The starting design is a nanobody of 115 residues, set against a leucine rich repeat variant protein from Serinicoccus, or possibly one domain of it.

Target sequence: MSCVTFLTDEQRRRLHLAALDGTPVSTFRSPEVTGSTLRRLRALAQDPRPGIRASAAAHRHAPADLLHTLADDEDTRVRVALARNAWAGPDLLDRLAGDAAAAVRQWVAVHPAAPAQARKRLAQDEDPQVRAVLAMVTSSR

Starting nanobody: QVQLQESGGGLVQAGGSLRLSCAASGSIFSDSWLTWYRQAPGKQREWVATMNEDGETMYASSVEGRFTLSRDNAKNTVYLQMNSLKPEDTAVYYCNLYDDGTMYWGQGTQVTVSS

Computed backbone of the complex, before any changes:
Amino acid sequence: MSCVTFLTDEQRRRLHLAALDGTPVSTFRSPEVTGSTLRRLRALAQDPRPGIRASAAAHRHAPADLLHTLADDEDTRVRVALARNAWAGPDLLDRLAGDAAAAVRQWVAVHPAAPAQARKRLAQDEDPQVRAVLAMVTSSR
Amino acid sequence: QVQLQESGGGLVQAGGSLRLSCAASGSIFSDSWLTWYRQAPGKQREWVATMNEDGETMYASSVEGRFTLSRDNAKNTVYLQMNSLKPEDTAVYYCNLYDDGTMYWGQGTQVTVSS
Repeated sequence: MSCVTFLTDEQRRRLHLAALDGTPVSTFRSPEVTGSTLRRLRALAQDPRPGIRASAAAHRHAPADLLHTLADDEDTRVRVALARNAWAGPDLLDRLAGDAAAAVRQWVAVHPAAPAQARKRLAQDEDPQVRAVLAMVTSSR
Repeated sequence: QVQLQESGGGLVQAGGSLRLSCAASGSIFSDSWLTWYRQAPGKQREWVATMNEDGETMYASSVEGRFTLSRDNAKNTVYLQMNSLKPEDTAVYYCNLYDDGTMYWGQGTQVTVSS
């Protein structure tokens, strides 16, 4: 599978983390890419700032157990980041289809990996915008 | 207000290639997902491929390995490179932009693959 990007995933992550943390990017040296990436992701997921936790939720390499923990996060930005994660698996998306926030459910509705059971529930969603978004993206199937 | 314009469709023989373009006027694709859908005559619209705001790509299994998304931010344009085309790929191709509750659609471009 070929992925065309304008920055590498790691470069993008480092810029997002630096911006959220306030680290000056003008002196940015590429942080050493180490086997500690998973430890850093788990630490970011515990940060008191929701924007920082959202960066962990959006990470391509975040392990599934971490993503499922973040699905319980009180801040909607973190849960939206999960629903917008291109690498989110169908089990996580099915769980997020039941999220209390309509914004999260709308992003699940447009996510191509959303499983059929999630789409079935979203078709009956209480929020008319969730139903409209789903209808627009699934009418071709 | 965002307007989308598809181009690059046409007639091609099976095994051939085409590159579709989706050009946006107005907003840049910084917070949006851009998706290609296709609709064959008499059939429902189906998802083809999506690029998120970070440039990460997802593909329908029917096109994976044959179709490739790319983006040119300077031109506000996303491309769909379609290789190894099959008659089953014949459809009108639409680009769609979704930005947190708002959807924009292009007018579509016809792709016809002859056997």

Residues are numbered sequentially along each chain, not by an antibody scheme. All structures and binding effects described here are computed, and none is measured.

The nanobody meets a largely helical surface with its three CDR loops and part of its framework. Trp33 in CDR1 lies against the target's Arg84, Trp107 and His111. That arginine also forms a hydrogen bond with the backbone of binder Asp31 and a salt bridge with binder Glu53, while Met58 in CDR2 covers target Ala86 and Pro112. In CDR3, Tyr98 and Met103 reach target residues between Gln106 and Val137. Framework residues Tyr37, Gln44 and Trp47 rest on the target's Val137, Ser139 and Ser140, and Pro112, respectively.

Each mutant is built from the best design so far, called the parent, and compared with it.

## Mutant 1: positions 98 and 103

With asparagine in place of Tyr98 and leucine in place of Met103, the nanobody is predicted to bind far worse. In the parent, Tyr98 hydrogen-bonds to target Gln106 and lies against Trp107, Val110 and Val133, while Met103 covers target Met136 and Val137. The mutant has no reliable placement, so its contacts are unknown. Disturbing both hydrophobic patches together may be the cost.

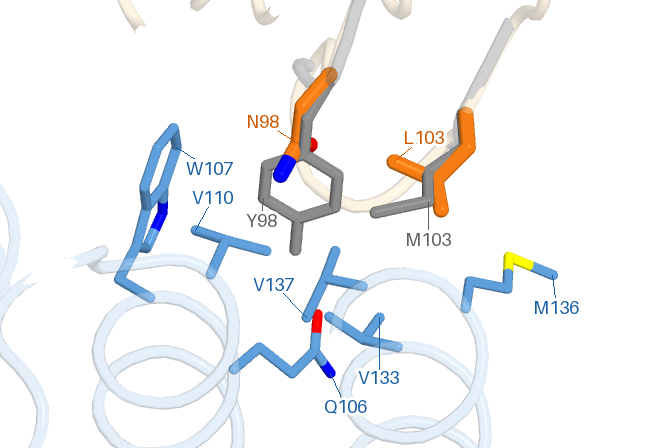
Asn98 and Leu103, overlaid on the parent's pose near target Trp107, Val110 and Met136, with old side chains gray, new ones orange and target residues blue. In every panel, a dashed line is a polar contact in that particular model; the discussion ignores those that don't recur across predictions.

## Mutant 2: positions 31, 56 and 98

Glutamate in place of Asp31, phenylalanine in place of Glu56 and glutamate in place of Tyr98 are together strongly disfavored by the calculation. No dependable pose emerges. Glu56 only grazes the target in the parent, but Tyr98 sits among nonpolar side chains, where a charge could be costly. Any of the three changes could be responsible.

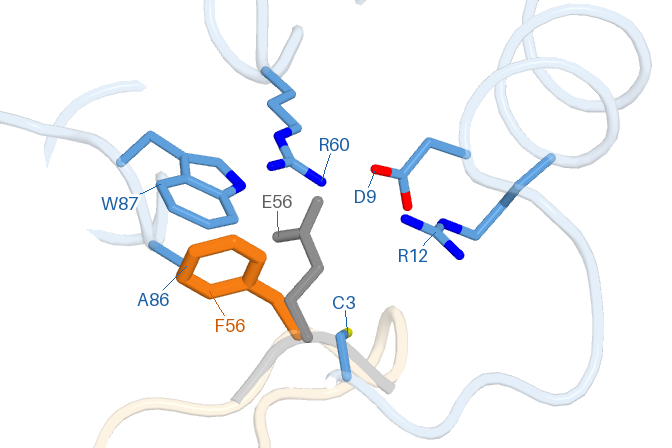
Phe56, overlaid on the parent's pose near target Arg60, Ala86 and Trp87.

## Mutant 3: positions 33, 55 and 101

This mutant has phenylalanine in place of Trp33, leucine in place of Gly55 and serine in place of Gly101, and is predicted to bind much worse. Its position on the target is uncertain. Phenylalanine offers less surface than tryptophan to target Arg84, Trp107 and His111. Replacing glycines can also strain loops, and the parent's Gly101 backbone hydrogen-bonds to target Gln129.

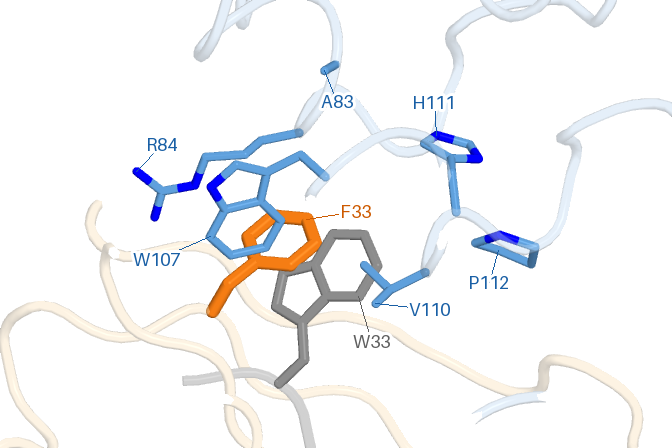
Phe33 beside target Arg84, Trp107 and His111.

## Mutant 4: positions 56 and 103

The calculation disfavors leucine in place of Glu56 combined with isoleucine in place of Met103. Again the pose is unresolved. Branched isoleucine may fit target Met136 and Val137 less readily than flexible methionine, though the change at 56 could equally matter.

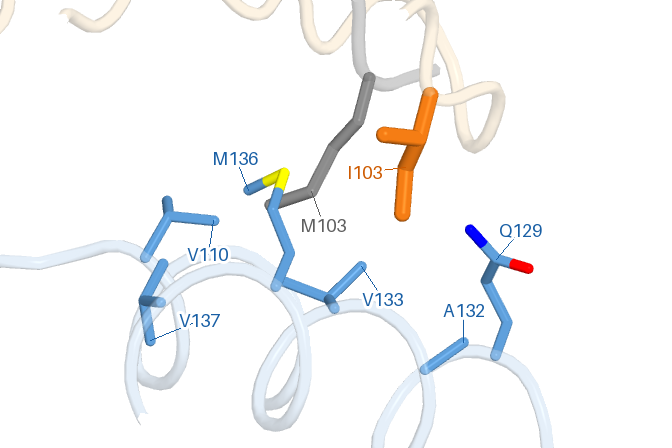
Isoleucine at position 103, near target Val133, Met136 and Val137.

## Mutant 5: positions 51 and 98

Leucine in place of Met51 and histidine in place of Tyr98 leave predicted binding about the same, so the parent stays. Neither residue at 51 holds a steady contact. In a shifted pose, His98 still lies against target Trp107 and Val110 but gives up Val133 and the hydrogen bond to Gln106, which suggests that those lost contacts are dispensable.

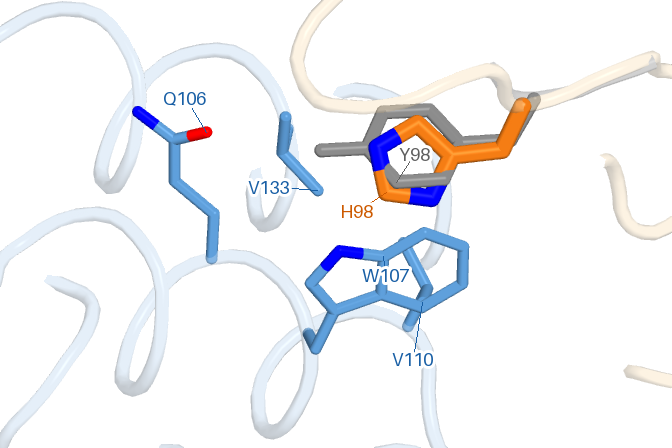
Histidine at position 98 among target Gln106, Trp107, Val110 and Val133.

## Mutant 6: positions 33, 53 and 56

Histidine in place of Trp33, tryptophan in place of Glu53 and glutamine in place of Glu56 make a mutant that the calculation heavily disfavors. It finds no convincing pose. Two partners of target Arg84 are altered at once: the ring at 33 shrinks, and the charge that makes the salt bridge at 53 disappears. That is a plausible cause, though untested separately.

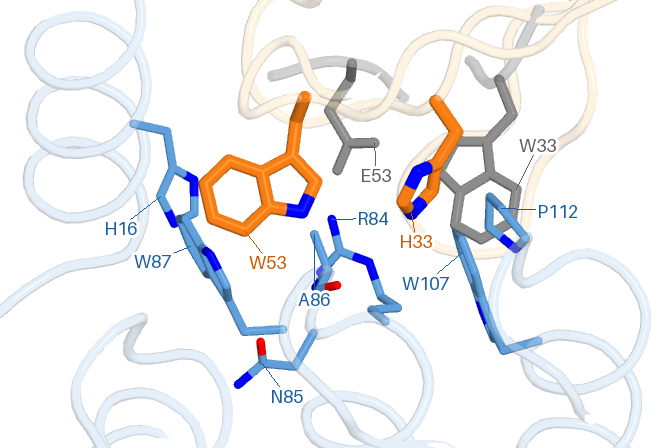
His33 and Trp53 near target Arg84, Trp87 and Trp107.

## Mutant 7: positions 31 and 52

With glutamate in place of Asp31 and threonine in place of Asn52, predicted binding is far worse. In the parent, residue 31 bonds to target Arg84 through its backbone, and Asn52 just brushes target Ala86. These contacts do not explain so large a loss, and the mutant gives no trustworthy pose to inspect.

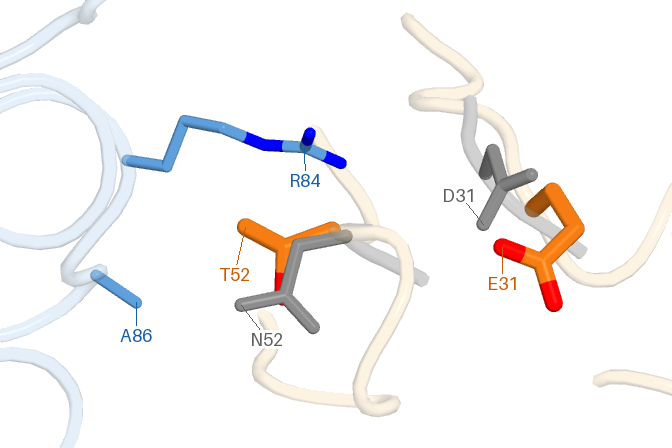
Glu31 and Thr52, overlaid on the parent's pose beside target Arg84 and Ala86.

## Mutant 8: positions 52 and 103

Phenylalanine in place of Asn52, together with asparagine in place of Met103, is favored by the calculation. Where Asn52 hardly reaches target Ala86, Phe52 lies against Ala86, His111 and Pro112. Asn103 keeps target Met136 but loses Val137, and as the pose shifts, binder Met58 trades target Ala86 for Ala113. The new aromatic packing is the likelier source of the gain, although the changes are not separated. Both carry forward into the new parent.

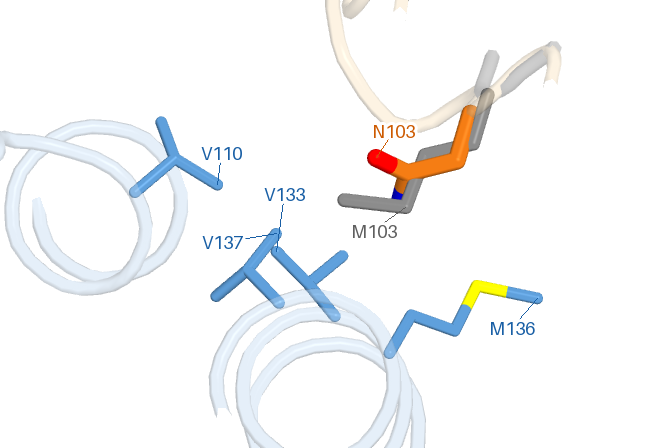
Asparagine at position 103, near target Met136 and Val137.

## Mutant 9: positions 52 and 57

Glutamate in place of Phe52 and serine in place of Thr57 are predicted to weaken binding greatly. The mutant cannot be placed with confidence. Thr57 has no steady contact to lose, so suspicion falls on position 52, where a carboxylate replaces the ring covering target Ala86, His111 and Pro112.

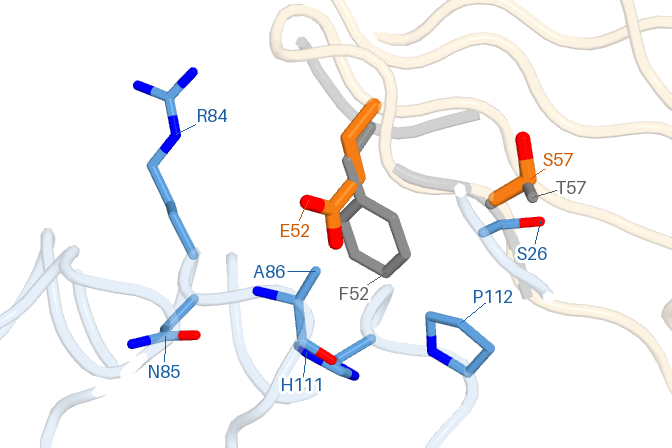
Glu52 and Ser57, overlaid on the parent's pose near target Ala86, His111 and Pro112.

## Mutant 10: positions 52 and 56

The mutant with leucine in place of Phe52 and isoleucine in place of Glu56 is also predicted to bind far worse. Leu52 reaches only target Ala86, leaving His111 and Pro112. Ile56 still touches target Ala86 and Trp87, but cannot make the salt bridge to Arg60 that Glu56 has in this parent. The pose moves, and binder Met58 loses target Ala113. Hydrophobicity alone may not suffice at 52, where a broad ring seems to fit better.

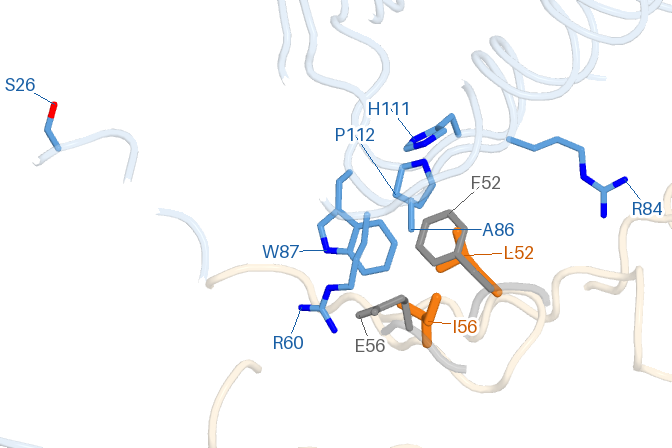
Leu52 and Ile56 with target Arg60, Ala86, Trp87, His111 and Pro112.

## Mutant 11: positions 50 and 100

Serine in place of Thr50 and phenylalanine in place of Asp100 make little difference to the calculation, and neither is kept. Residue 50 skims target Pro112 either way. Phe100 settles against target Trp107, which Asp100 scarcely touches, and in the shifted pose binder Arg45 hydrogen-bonds to the backbone of target Met136. Added contacts need not improve a prediction.

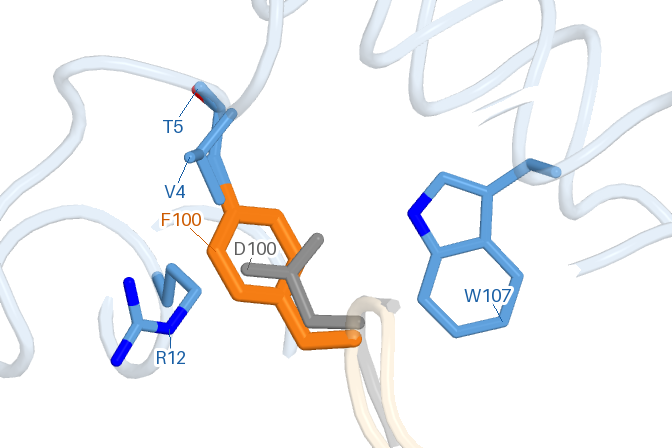
Phe100 near target Arg12 and Trp107, with the parent overlaid on the new pose.

## Mutant 12: positions 31 and 54

With threonine in place of Asp31 and asparagine in place of Asp54, the nanobody is predicted to bind better. Thr31 keeps the backbone hydrogen bond to target Arg84, and residue 54 has no steady contact before or after, so contacts do not explain the gain. Removing two negative charges might help, but that is only an inference. This mutant becomes the parent.

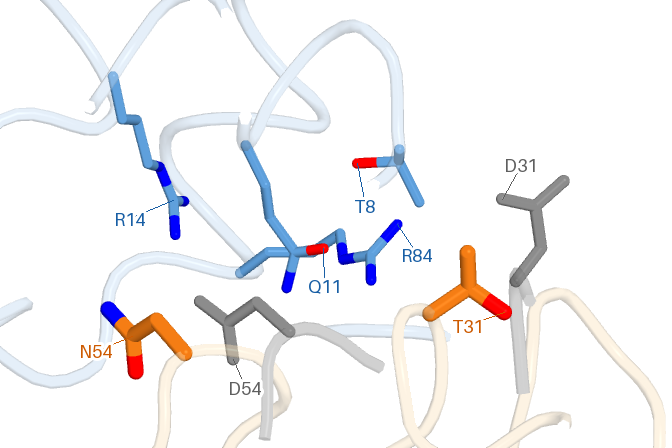
Thr31 and Asn54 with target Thr8, Gln11, Arg14 and Arg84.

## Mutant 13: positions 56, 58 and 98

Alanine in place of Glu56, arginine in place of Met58 and alanine in place of Tyr98 are together favored by the calculation. Ala56 still touches target Trp87, but loses the hydrogen bond to it, the packing on Ala86 and the salt bridge with Arg60. Whereas Met58 rests on target Pro112, Arg58 hydrogen-bonds to the backbone of Ala86 and lies along Trp87, a pairing that suits its flat, positive guanidinium group. Ala98 keeps target Trp107 while releasing Val110 and Val133.

The pose shifts as well. Binder Asp100 gains a salt bridge with target Arg84, binder Gln39 bonds to the backbone of target Ser139, and binder Trp105 meets target Val137, while binder Asn103 leaves target Met136. Smaller side chains may let the nanobody reseat, but no single change can take the credit. All three carry forward.

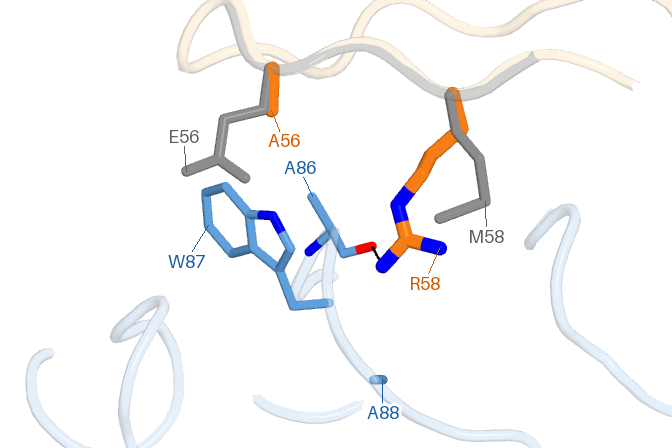
Ala56 and Arg58 beside target Ala86, Trp87 and Ala88, with the parent overlaid on the new pose.

## Mutant 14: positions 53 and 101

Leucine in place of Glu53 with proline in place of Gly101 is strongly disfavored by the calculation. No credible pose remains. Leucine cannot form the salt bridge with target Arg84. Gly101 now only brushes target Gln106 and Gln129, but proline restricts the backbone and could distort CDR3.

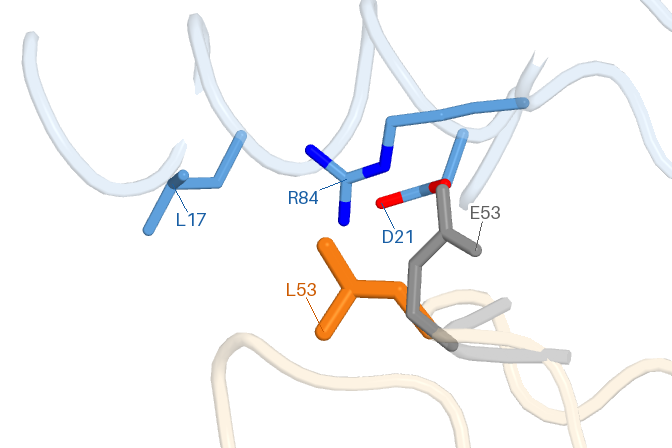
Leucine at position 53, near target Leu17, Asp21 and Arg84.

## Mutant 15: positions 30 and 104

Predicted binding is essentially unchanged by lysine in place of Ser30 and valine in place of Tyr104, and the parent is retained. Neither position steadily touches the target in either design. The pose moves, breaking binder Gln39's bond to target Ser139 and binder Asp100's salt bridge with target Arg84, so neither appears essential.

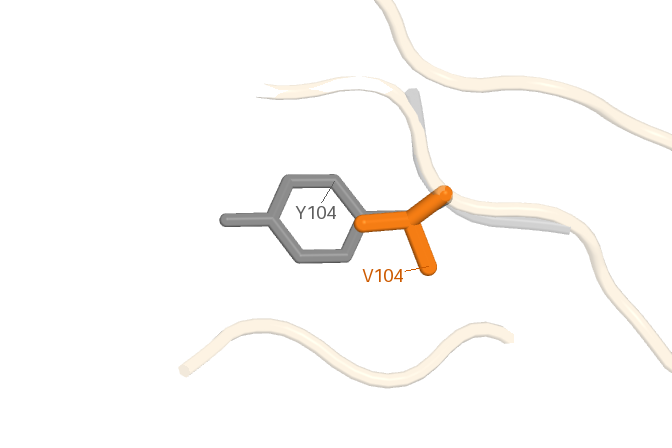
Val104, with the parent overlaid on the new pose and no target residue close enough to draw.

## Mutant 16: positions 30 and 33

Tryptophan in place of Ser30 and glutamine in place of Trp33 give a mutant predicted to bind much worse. Residue 30 still has no steady contact. Gln33 hydrogen-bonds to the side chain and backbone of target Arg84, but loses the tryptophan's packing against Arg84, Trp107, Val110 and His111. In the shifted pose, binder Arg45, Arg58 and Asp100 also lose contacts with target Ser139, Trp87 and Arg84, respectively. Hydrogen bonds seem a poor substitute for the large ring.

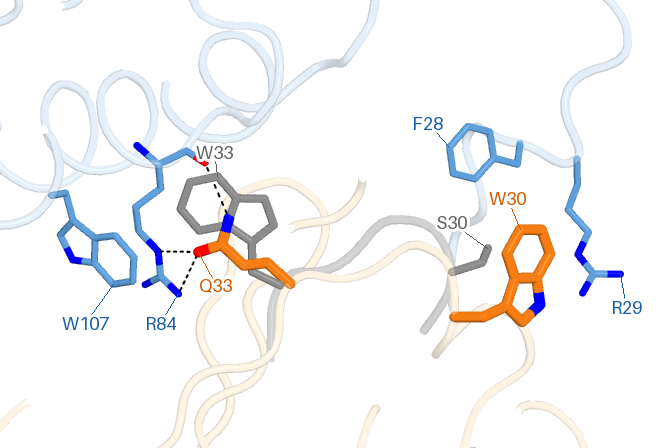
Trp30 and Gln33 with target Phe28, Arg29, Arg84 and Trp107, the parent overlaid on the new pose.

## Mutant 17: positions 28 and 53

The calculation is about indifferent to aspartate in place of Ile28 and aspartate in place of Glu53, so neither is adopted. Residue 28 stays off the interface, Asp53 preserves the salt bridge with target Arg84, and binder Asp100 gains packing against target Trp107. Charge appears to matter more than length at 53.

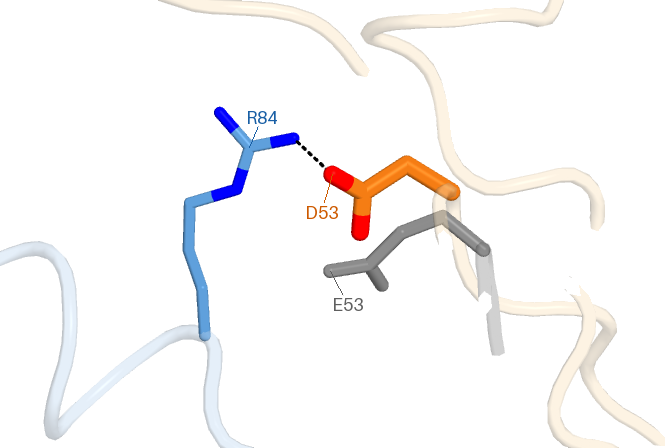
Aspartate at position 53 beside target Arg84.

## Mutant 18: positions 28, 31 and 32

With threonine in place of Ile28, alanine in place of Thr31 and alanine in place of Ser32, predicted binding stays level, and the parent stands. Residue 28 again makes no steady contact, and Ala32 loses a marginal one with target Arg84. The pose shifts and binder Asp100 loses a hydrogen bond to target Trp107. Ala31 still bonds to Arg84, as expected of an interaction made through the backbone.

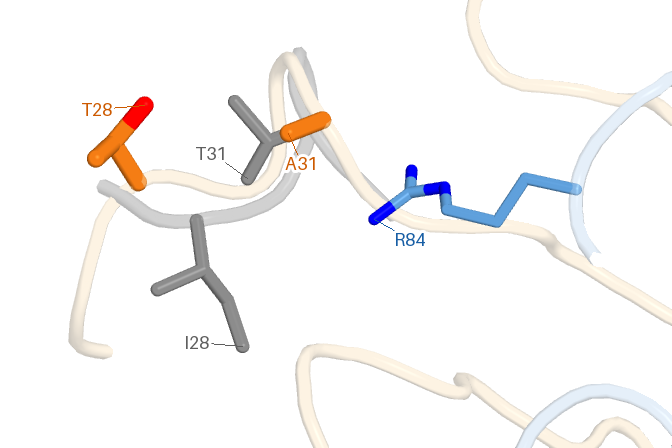
Thr28 and Ala31 with target Arg84, the parent overlaid on the new pose.

## What this target wants from a binder

The best design is mutant 13, which carries Thr31, Phe52, Asn54, Ala56, Arg58, Ala98 and Asn103. It is predicted to bind far better than the start, with a confidently modelled interface.

Final nanobody: QVQLQESGGGLVQAGGSLRLSCAASGSIFSTSWLTWYRQAPGKQREWVATMFENGATRYASSVEGRFTLSRDNAKNTVYLQMNSLKPEDTAVYYCNLADDGTNYWGQGTQVTVSS

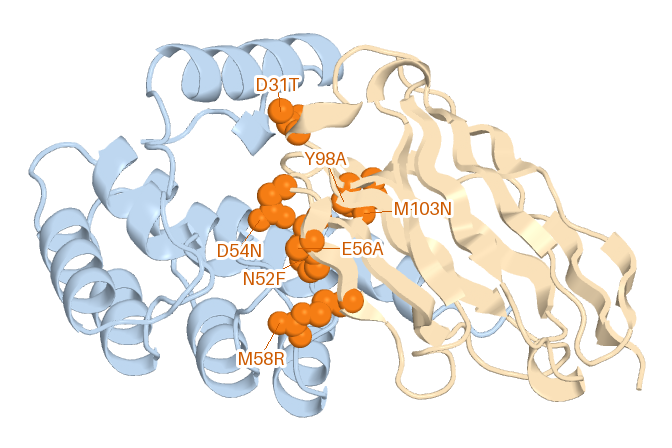
The final complex, with the target pale blue, the nanobody pale orange and side chains that differ from the start as orange spheres.

The predictions favor large aromatic side chains at two binder positions: tryptophan at 33, against target Arg84, Trp107, Val110 and His111, and phenylalanine at 52, over target Ala86, His111 and Pro112. They also favor an acid at 53, either glutamate or aspartate, to pair with target Arg84. That arginine bonds to the binder's backbone at 31, where small, uncharged threonine or alanine serves.

Arginine at 58 and alanine at 56, both beside target Trp87, are favored as a set with alanine at 98. The framework completes the interface, with Trp47 on target Pro112, and Tyr37, Gln39, Gln44, Arg45 and Trp105 along the target's stretch from Met136 to Ser140.

The calculations argue against shrinking the rings at 33 or 52, removing the charge at 53, placing glutamate at 31 or replacing Gly101. Every such change is tested alongside others, so these cautions are inferences.